The binder, a 63-residue miniprotein, covered an alanine-rich helix face and the edge of a neighbouring strand on its target, a DUF5130 domain-containing protein from Catenulispora.

Target sequence: MPAGDAFSARQEQDIAKAIATAEQQSGLKFSVYVGSVEGDLHAQAVRLHRQLADADLAVLVVVDPRRNQLQIVTGVEAKRRVDDRAAGLAAAAMASTFAVGDLAGGIVNGLGSLMEHAQKAPVLHGDQP

Starting binder sequence: METKLYLLKIENSDGNRWPPNLEISKENAEKFLKEAFKIAKEIIGDASVELSNDDETISLKEQ

This is the structural model for those sequences.
Amino acid sequence: MPAGDAFSARQEQDIAKAIATAEQQSGLKFSVYVGSVEGDLHAQAVRLHRQLADADLAVLVVVDPRRNQLQIVTGVEAKRRVDDRAAGLAAAAMASTFAVGDLAGGIVNGLGSLMEHAQKAPVLHGDQP
Amino acid sequence: METKLYLLKIENSDGNRWPPNLEISKENAEKFLKEAFKIAKEIIGDASVELSNDDETISLKEQ
Repeated sequence: MPAGDAFSARQEQDIAKAIATAEQQSGLKFSVYVGSVEGDLHAQAVRLHRQLADADLAVLVVVDPRRNQLQIVTGVEAKRRVDDRAAGLAAAAMASTFAVGDLAGGIVNGLGSLMEHAQKAPVLHGDQP
Repeated sequence: METKLYLLKIENSDGNRWPPNLEISKENAEKFLKEAFKIAKEIIGDASVELSNDDETISLKEQ
């Protein structure tokens, strides 16, 4: 069962760098799974997310290019930084880029969107002592 | 507030779609769709976007 696997070495490097940058800038954990998924993608993405180390701080992106399906799952603590709207906008960026046939670029764009929203909309209480 | 599960569809002129499920409050759905439309238009130009669930469908199209 091939993953959506046809990434060049350069595309894999671009995705890895985008993940590292997003983690460094946001303090969240990011995981990206690209491959064929049997059954309901949303349910399977939730299952995969629960298996991650530090799942509460983790954002999982699941992309199934065989079915043209995509899902983002955010952990409960990650949602304090990347709320449901921010995750949705990242999904929109990914879906738009995927629609023009650029899978690696879409993943990178989506990670950038997740990072940007995490930086712009932190949970602010001012400076708590 | 109360979130609802929406299906987001983004379609270009070739009909390609990559629909995620999203949890968005009804209060925020229209604003979200406007922002999603802006993103889609920037990336693919000729875009339409739609949020739908069992109760409602809202959509935007520039052309």

Every structure and binding outcome described here was computed, and none was measured. The starting design was the first incumbent, and each variant was made from, and compared with, the incumbent of the moment.

F32->Y added a hydroxyl to a ring on the binder's helix that lay against target G88 and L89. Binding after the swap was predicted to be weaker. The tyrosine kept both contacts and hydrogen-bonded to the G88 backbone, but that bond may not have repaid the cost of stripping water from the hydroxyl.

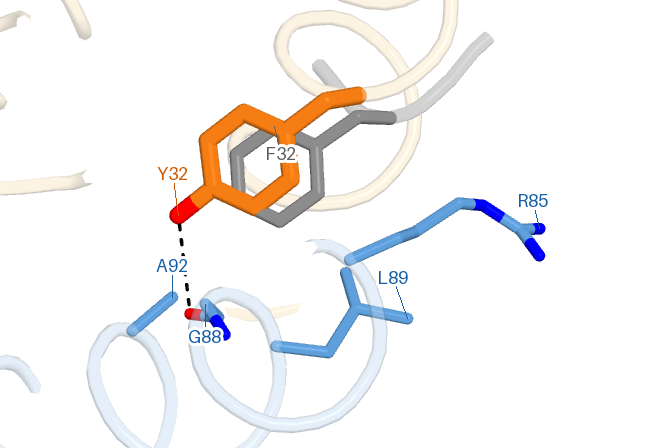
F32->Y near target R85, G88, L89 and A92, with the old side chain gray, the new one orange and target residues blue. Here and below, any dashes link polar atoms that lie close in one sampled model; a bond that most other predictions lack is treated as absent in the text.

P20->T replaced a proline in the binder's second strand that rested on target L70 and A91. The binding outlook was likely positive, and the variant became the incumbent. T20 hydrogen-bonded to the L70 backbone, and binder P19 gained a backbone bond to the same residue. Threonine, which suits strands and has donors that proline lacks, probably helped the two strands pair.

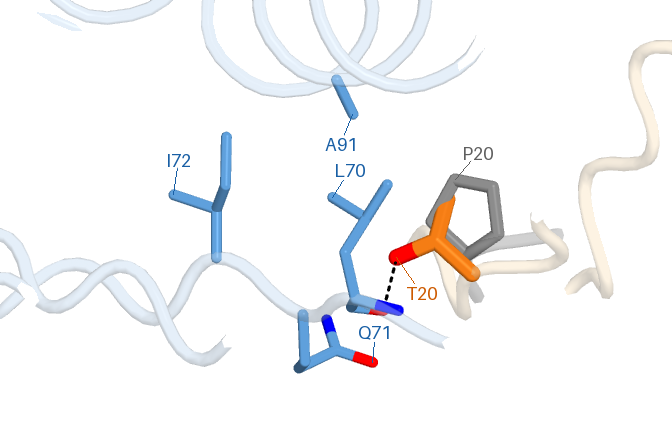
P20->T beside target L70, Q71, I72 and A91.

N16->K changed a second-strand asparagine that touched target A99 and hydrogen-bonded to its backbone. The swap was predicted to leave the complex about as stable, and it was not kept. Lysine only grazed A99, suggesting that the lost bond had mattered little.

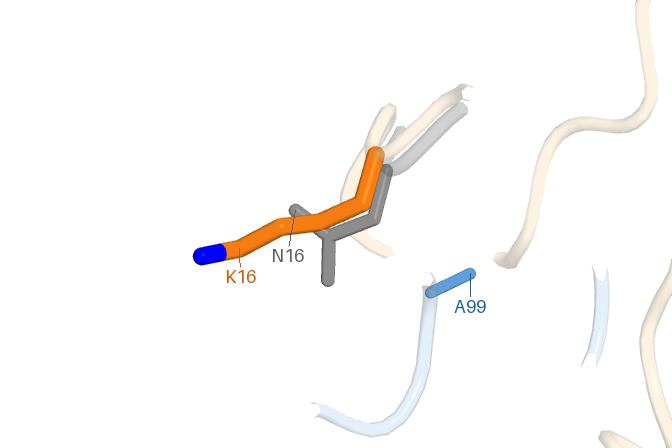
N16->K beside target A99.

R17->S/I39->V shortened a second-strand arginine that brushed target N68 and a helix isoleucine that sat on target L89 and A93. Predicted binding was stronger, and both swaps were carried forward. S17 stayed at the fringe of N68, while V39 settled on target A92 and A93. Valine may have fitted that flat patch better, although neither swap was tried alone.

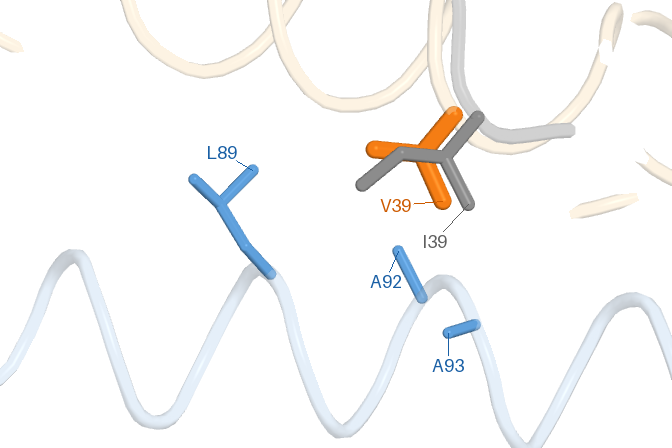
I39->V against target L89, A92 and A93.

E35->I removed a helix glutamate that leaned on target R85 and formed a salt bridge with it. The modelled outlook for binding was negative. Isoleucine touched target L89 instead, and binder V39 came off target A92. The nonpolar contact was apparently a poor trade for the charge pair.

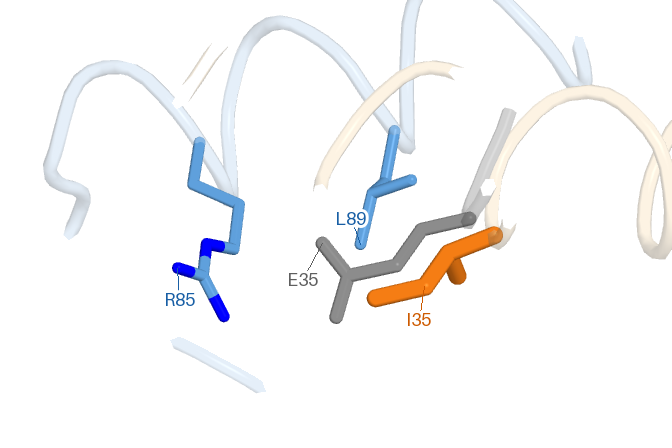
E35->I near target R85 and L89.

V39->G deleted the side chain that covered target A92 and A93. This was predicted to destabilize the complex. Glycine made no lasting contact with the target, so it probably left a gap, and its flexibility may also have loosened the binder's helix.

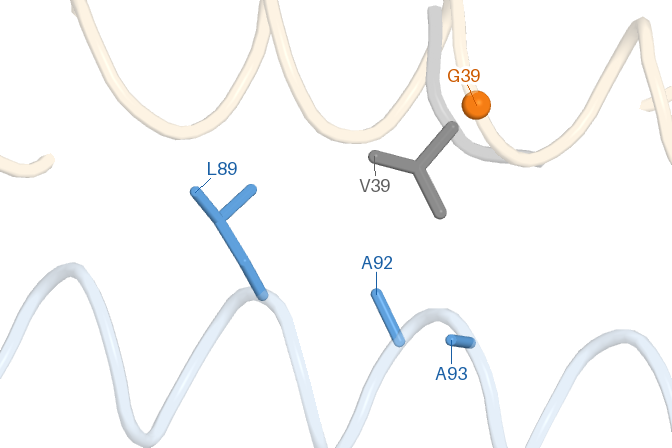
V39->G opposite target L89, A92 and A93.

I43->W enlarged a helix residue nestled against target A93, S96 and T97. Computed binding was much weaker. Tryptophan kept S96 and reached target N109 but gave up A93 and T97, as though the ring were too large for the isoleucine's seat.

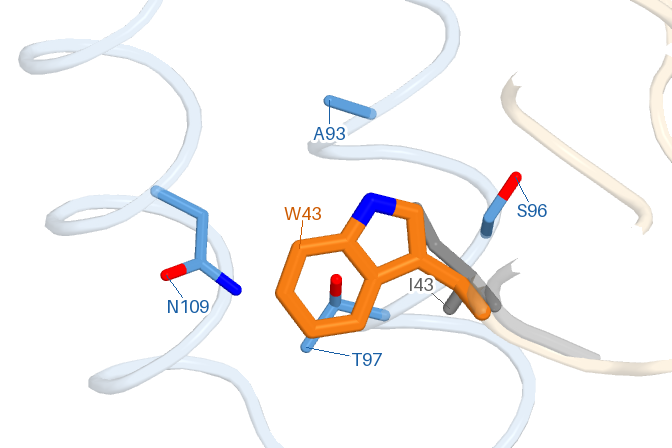
I43->W among target A93, S96, T97 and N109.

I43->Q put a polar side chain in place of the same isoleucine on target A93, S96 and T97. Its effect on binding was likely negative. Glutamine kept S96 and hydrogen-bonded to T97, but left A93, and binder L8 lost target A92. Both replacements at 43 gave up A93, which pointed to the value of compact nonpolar packing there.

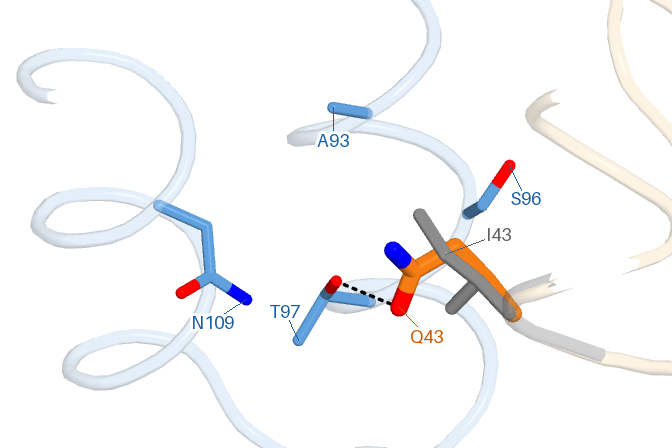
I43->Q among target A93, S96, T97 and N109.

T20->L/A40->S changed the threonine bonded to the backbone of target L70 and a helix alanine that skimmed target S96. The pair destabilized the modelled complex. Leucine touched target L70 and A91 without the hydrogen bond, serine gained a bond to S96, and binder V39 lost target A92. The missing strand bond was a plausible cause, but the two effects could not be separated.

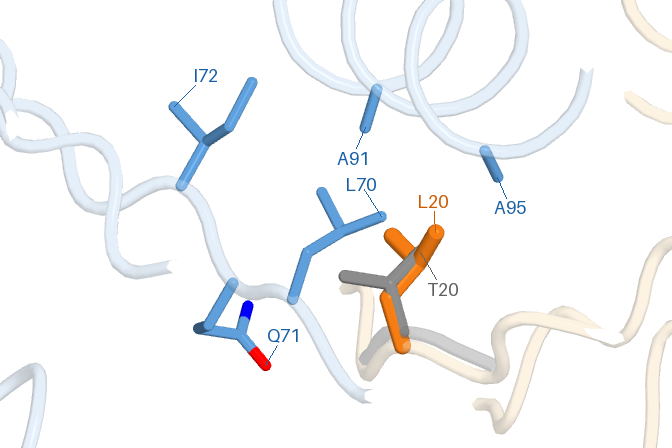
T20->L beside target L70, Q71, I72, A91 and A95.

L8->Y put an aromatic ring in the binder's first strand, where leucine met target A92. Binding was expected to be much weaker. Tyrosine made only glancing contact with target G88, A91 and A92, and binder L5 lost target H42. The ring probably fitted poorly, and new contacts from binder I10 and W18 did not make up for it.

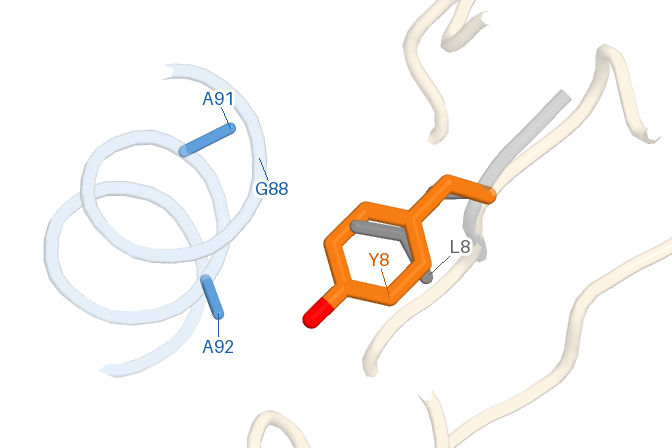
L8->Y over target G88, A91 and A92.

E23->N neutralized a second-strand glutamate that formed a salt bridge with target K79 but also lay near the negative charge of target D84. The binding outlook was likely neutral, so the incumbent stayed. Asparagine hardly reached D84, and losing an attraction together with a repulsion may have evened out.

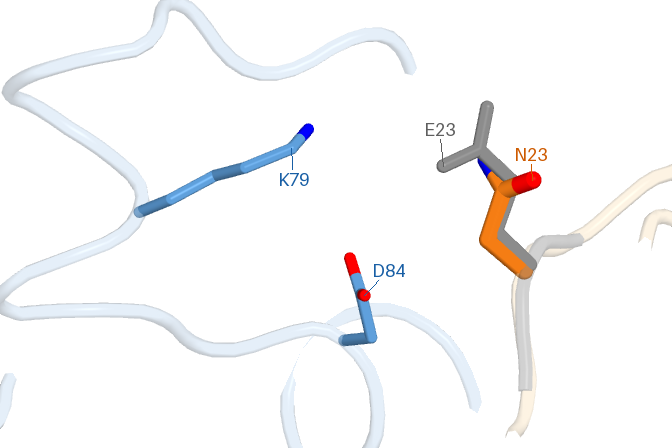
E23->N near target K79 and D84.

W18->H shrank the second-strand tryptophan lodged among target V63, D64, P65, N68, Q69, L70, A95, F98 and L103. The predicted result was a less stable complex. Histidine hydrogen-bonded to N68 but touched only N68, A95 and F98. The smaller, more polar ring presumably left much of this pocket unfilled.

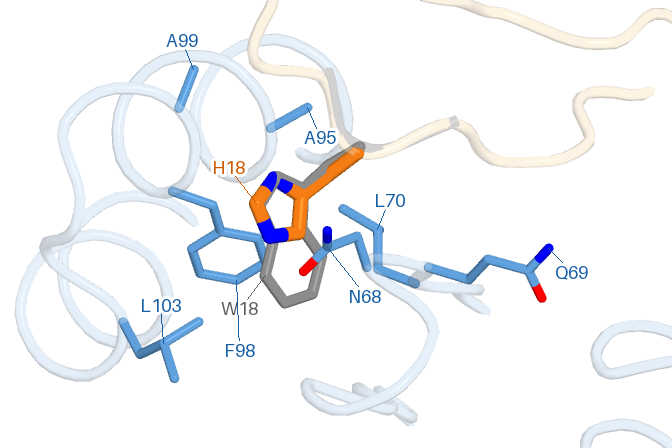
W18->H among target N68, Q69, L70, A95, F98, A99 and L103.

A40->L added bulk at the helix alanine that only just reached target S96. Predicted binding was far weaker. Leucine pressed on target A92, binder L8 lost its own contact there, and binder N12 lost its hydrogen bond to the backbone of target A99. The larger side chain seemed to crowd out existing contacts.

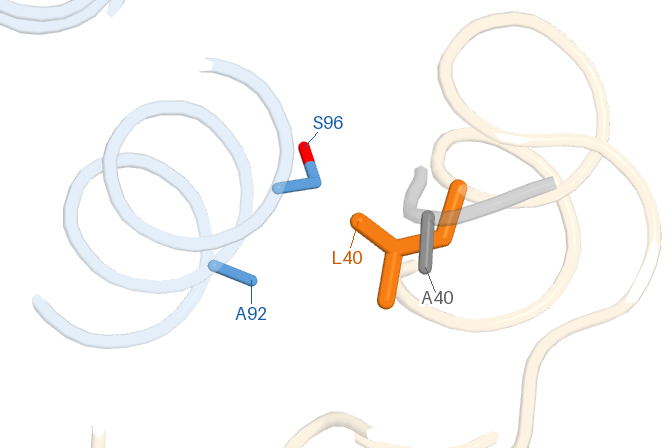
A40->L near target A92 and S96.

E35->F exchanged the glutamate paired with target R85 for an aromatic residue. The computed outlook for binding was unfavorable. Phenylalanine lay against target R85 and L89 but offered no opposite charge. As with isoleucine, nonpolar packing appeared unable to replace the salt bridge.

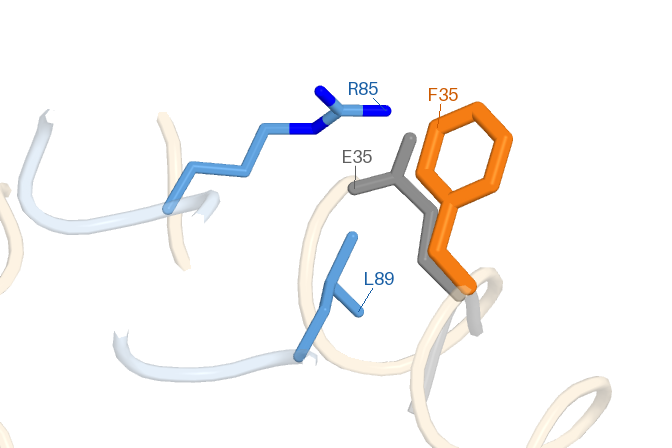
E35->F near target R85 and L89.

V39->S placed a small polar residue where valine met target A92 and A93. The swap was computed to destabilize the complex. Serine scarcely reached A93, and its hydroxyl was probably a poor match for two alanine methyl groups.

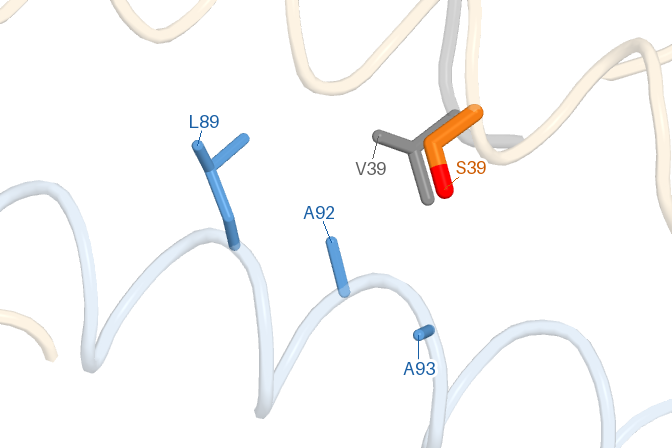
V39->S opposite target L89, A92 and A93.

V39->A trimmed the same valine, on target A92 and A93, to a single methyl. Modelled binding was weaker. Alanine held no consistent contact with the target. Because alanine favors helices, lost packing was a better common explanation for the three small replacements than a loosened helix.

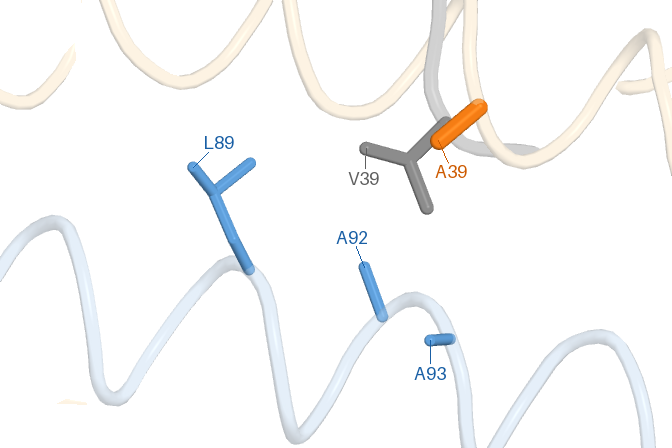
V39->A opposite target L89, A92 and A93.

P19->E replaced a second-strand proline whose backbone hydrogen-bonded to that of target L70. The binding outlook was likely positive, and the variant became the incumbent. E19 kept that bond, added a backbone bond to target N68 and hydrogen-bonded to target Q69. Binder S17 also bonded to N68, while binder I10 and W18 gained target A95 and A99, respectively. Restoring the backbone NH that proline lacks probably extended the strand pairing, so the gain need not have come from the charge.

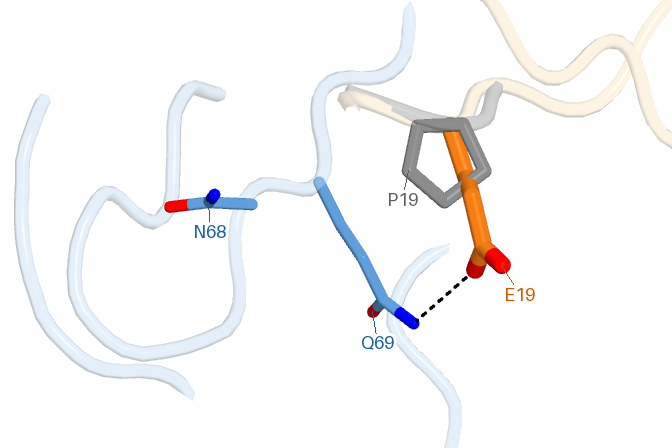
P19->E beside target N68 and Q69.

That variant was the best overall and carried R17->S/P19->E/P20->T/I39->V. It was predicted to bind far better than the starting design, and its interface was modelled with confidence.

Final binder sequence: METKLYLLKIENSDGNSWETNLEISKENAEKFLKEAFKVAKEIIGDASVELSNDDETISLKEQ

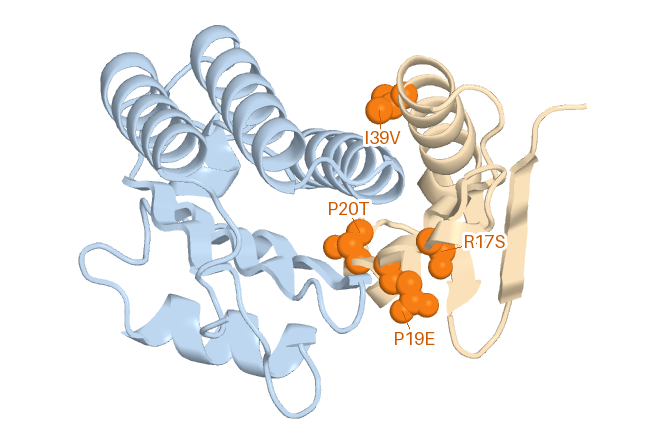
The whole final complex, with the target pale blue, the binder pale orange and the side chains that differ from the start as orange spheres.

Taken together, the predictions favored a binder whose second strand paired with the target's edge from N68 to Q71. That meant hydrogen-bonding residues in place of proline at binder positions 19 and 20, here glutamate and threonine, next to a large aromatic at 18 that filled the pocket lined by target V63, A95, F98 and L103. Binder positions 16 and 23 each tolerated the one swap tried.

Along the target's helix, the predictions favored nonpolar side chains of closely matched size: leucine at binder position 8, phenylalanine at 32, valine at 39 and isoleucine at 43, with a small alanine at 40 and an acid at 35 to meet target R85. They weighed most heavily against added bulk at 8, 40 and 43. They also disfavored shrinking 18, going below valine at 39, removing the charge at 35, and adding polar groups at 32 or 43, even when these made a new hydrogen bond.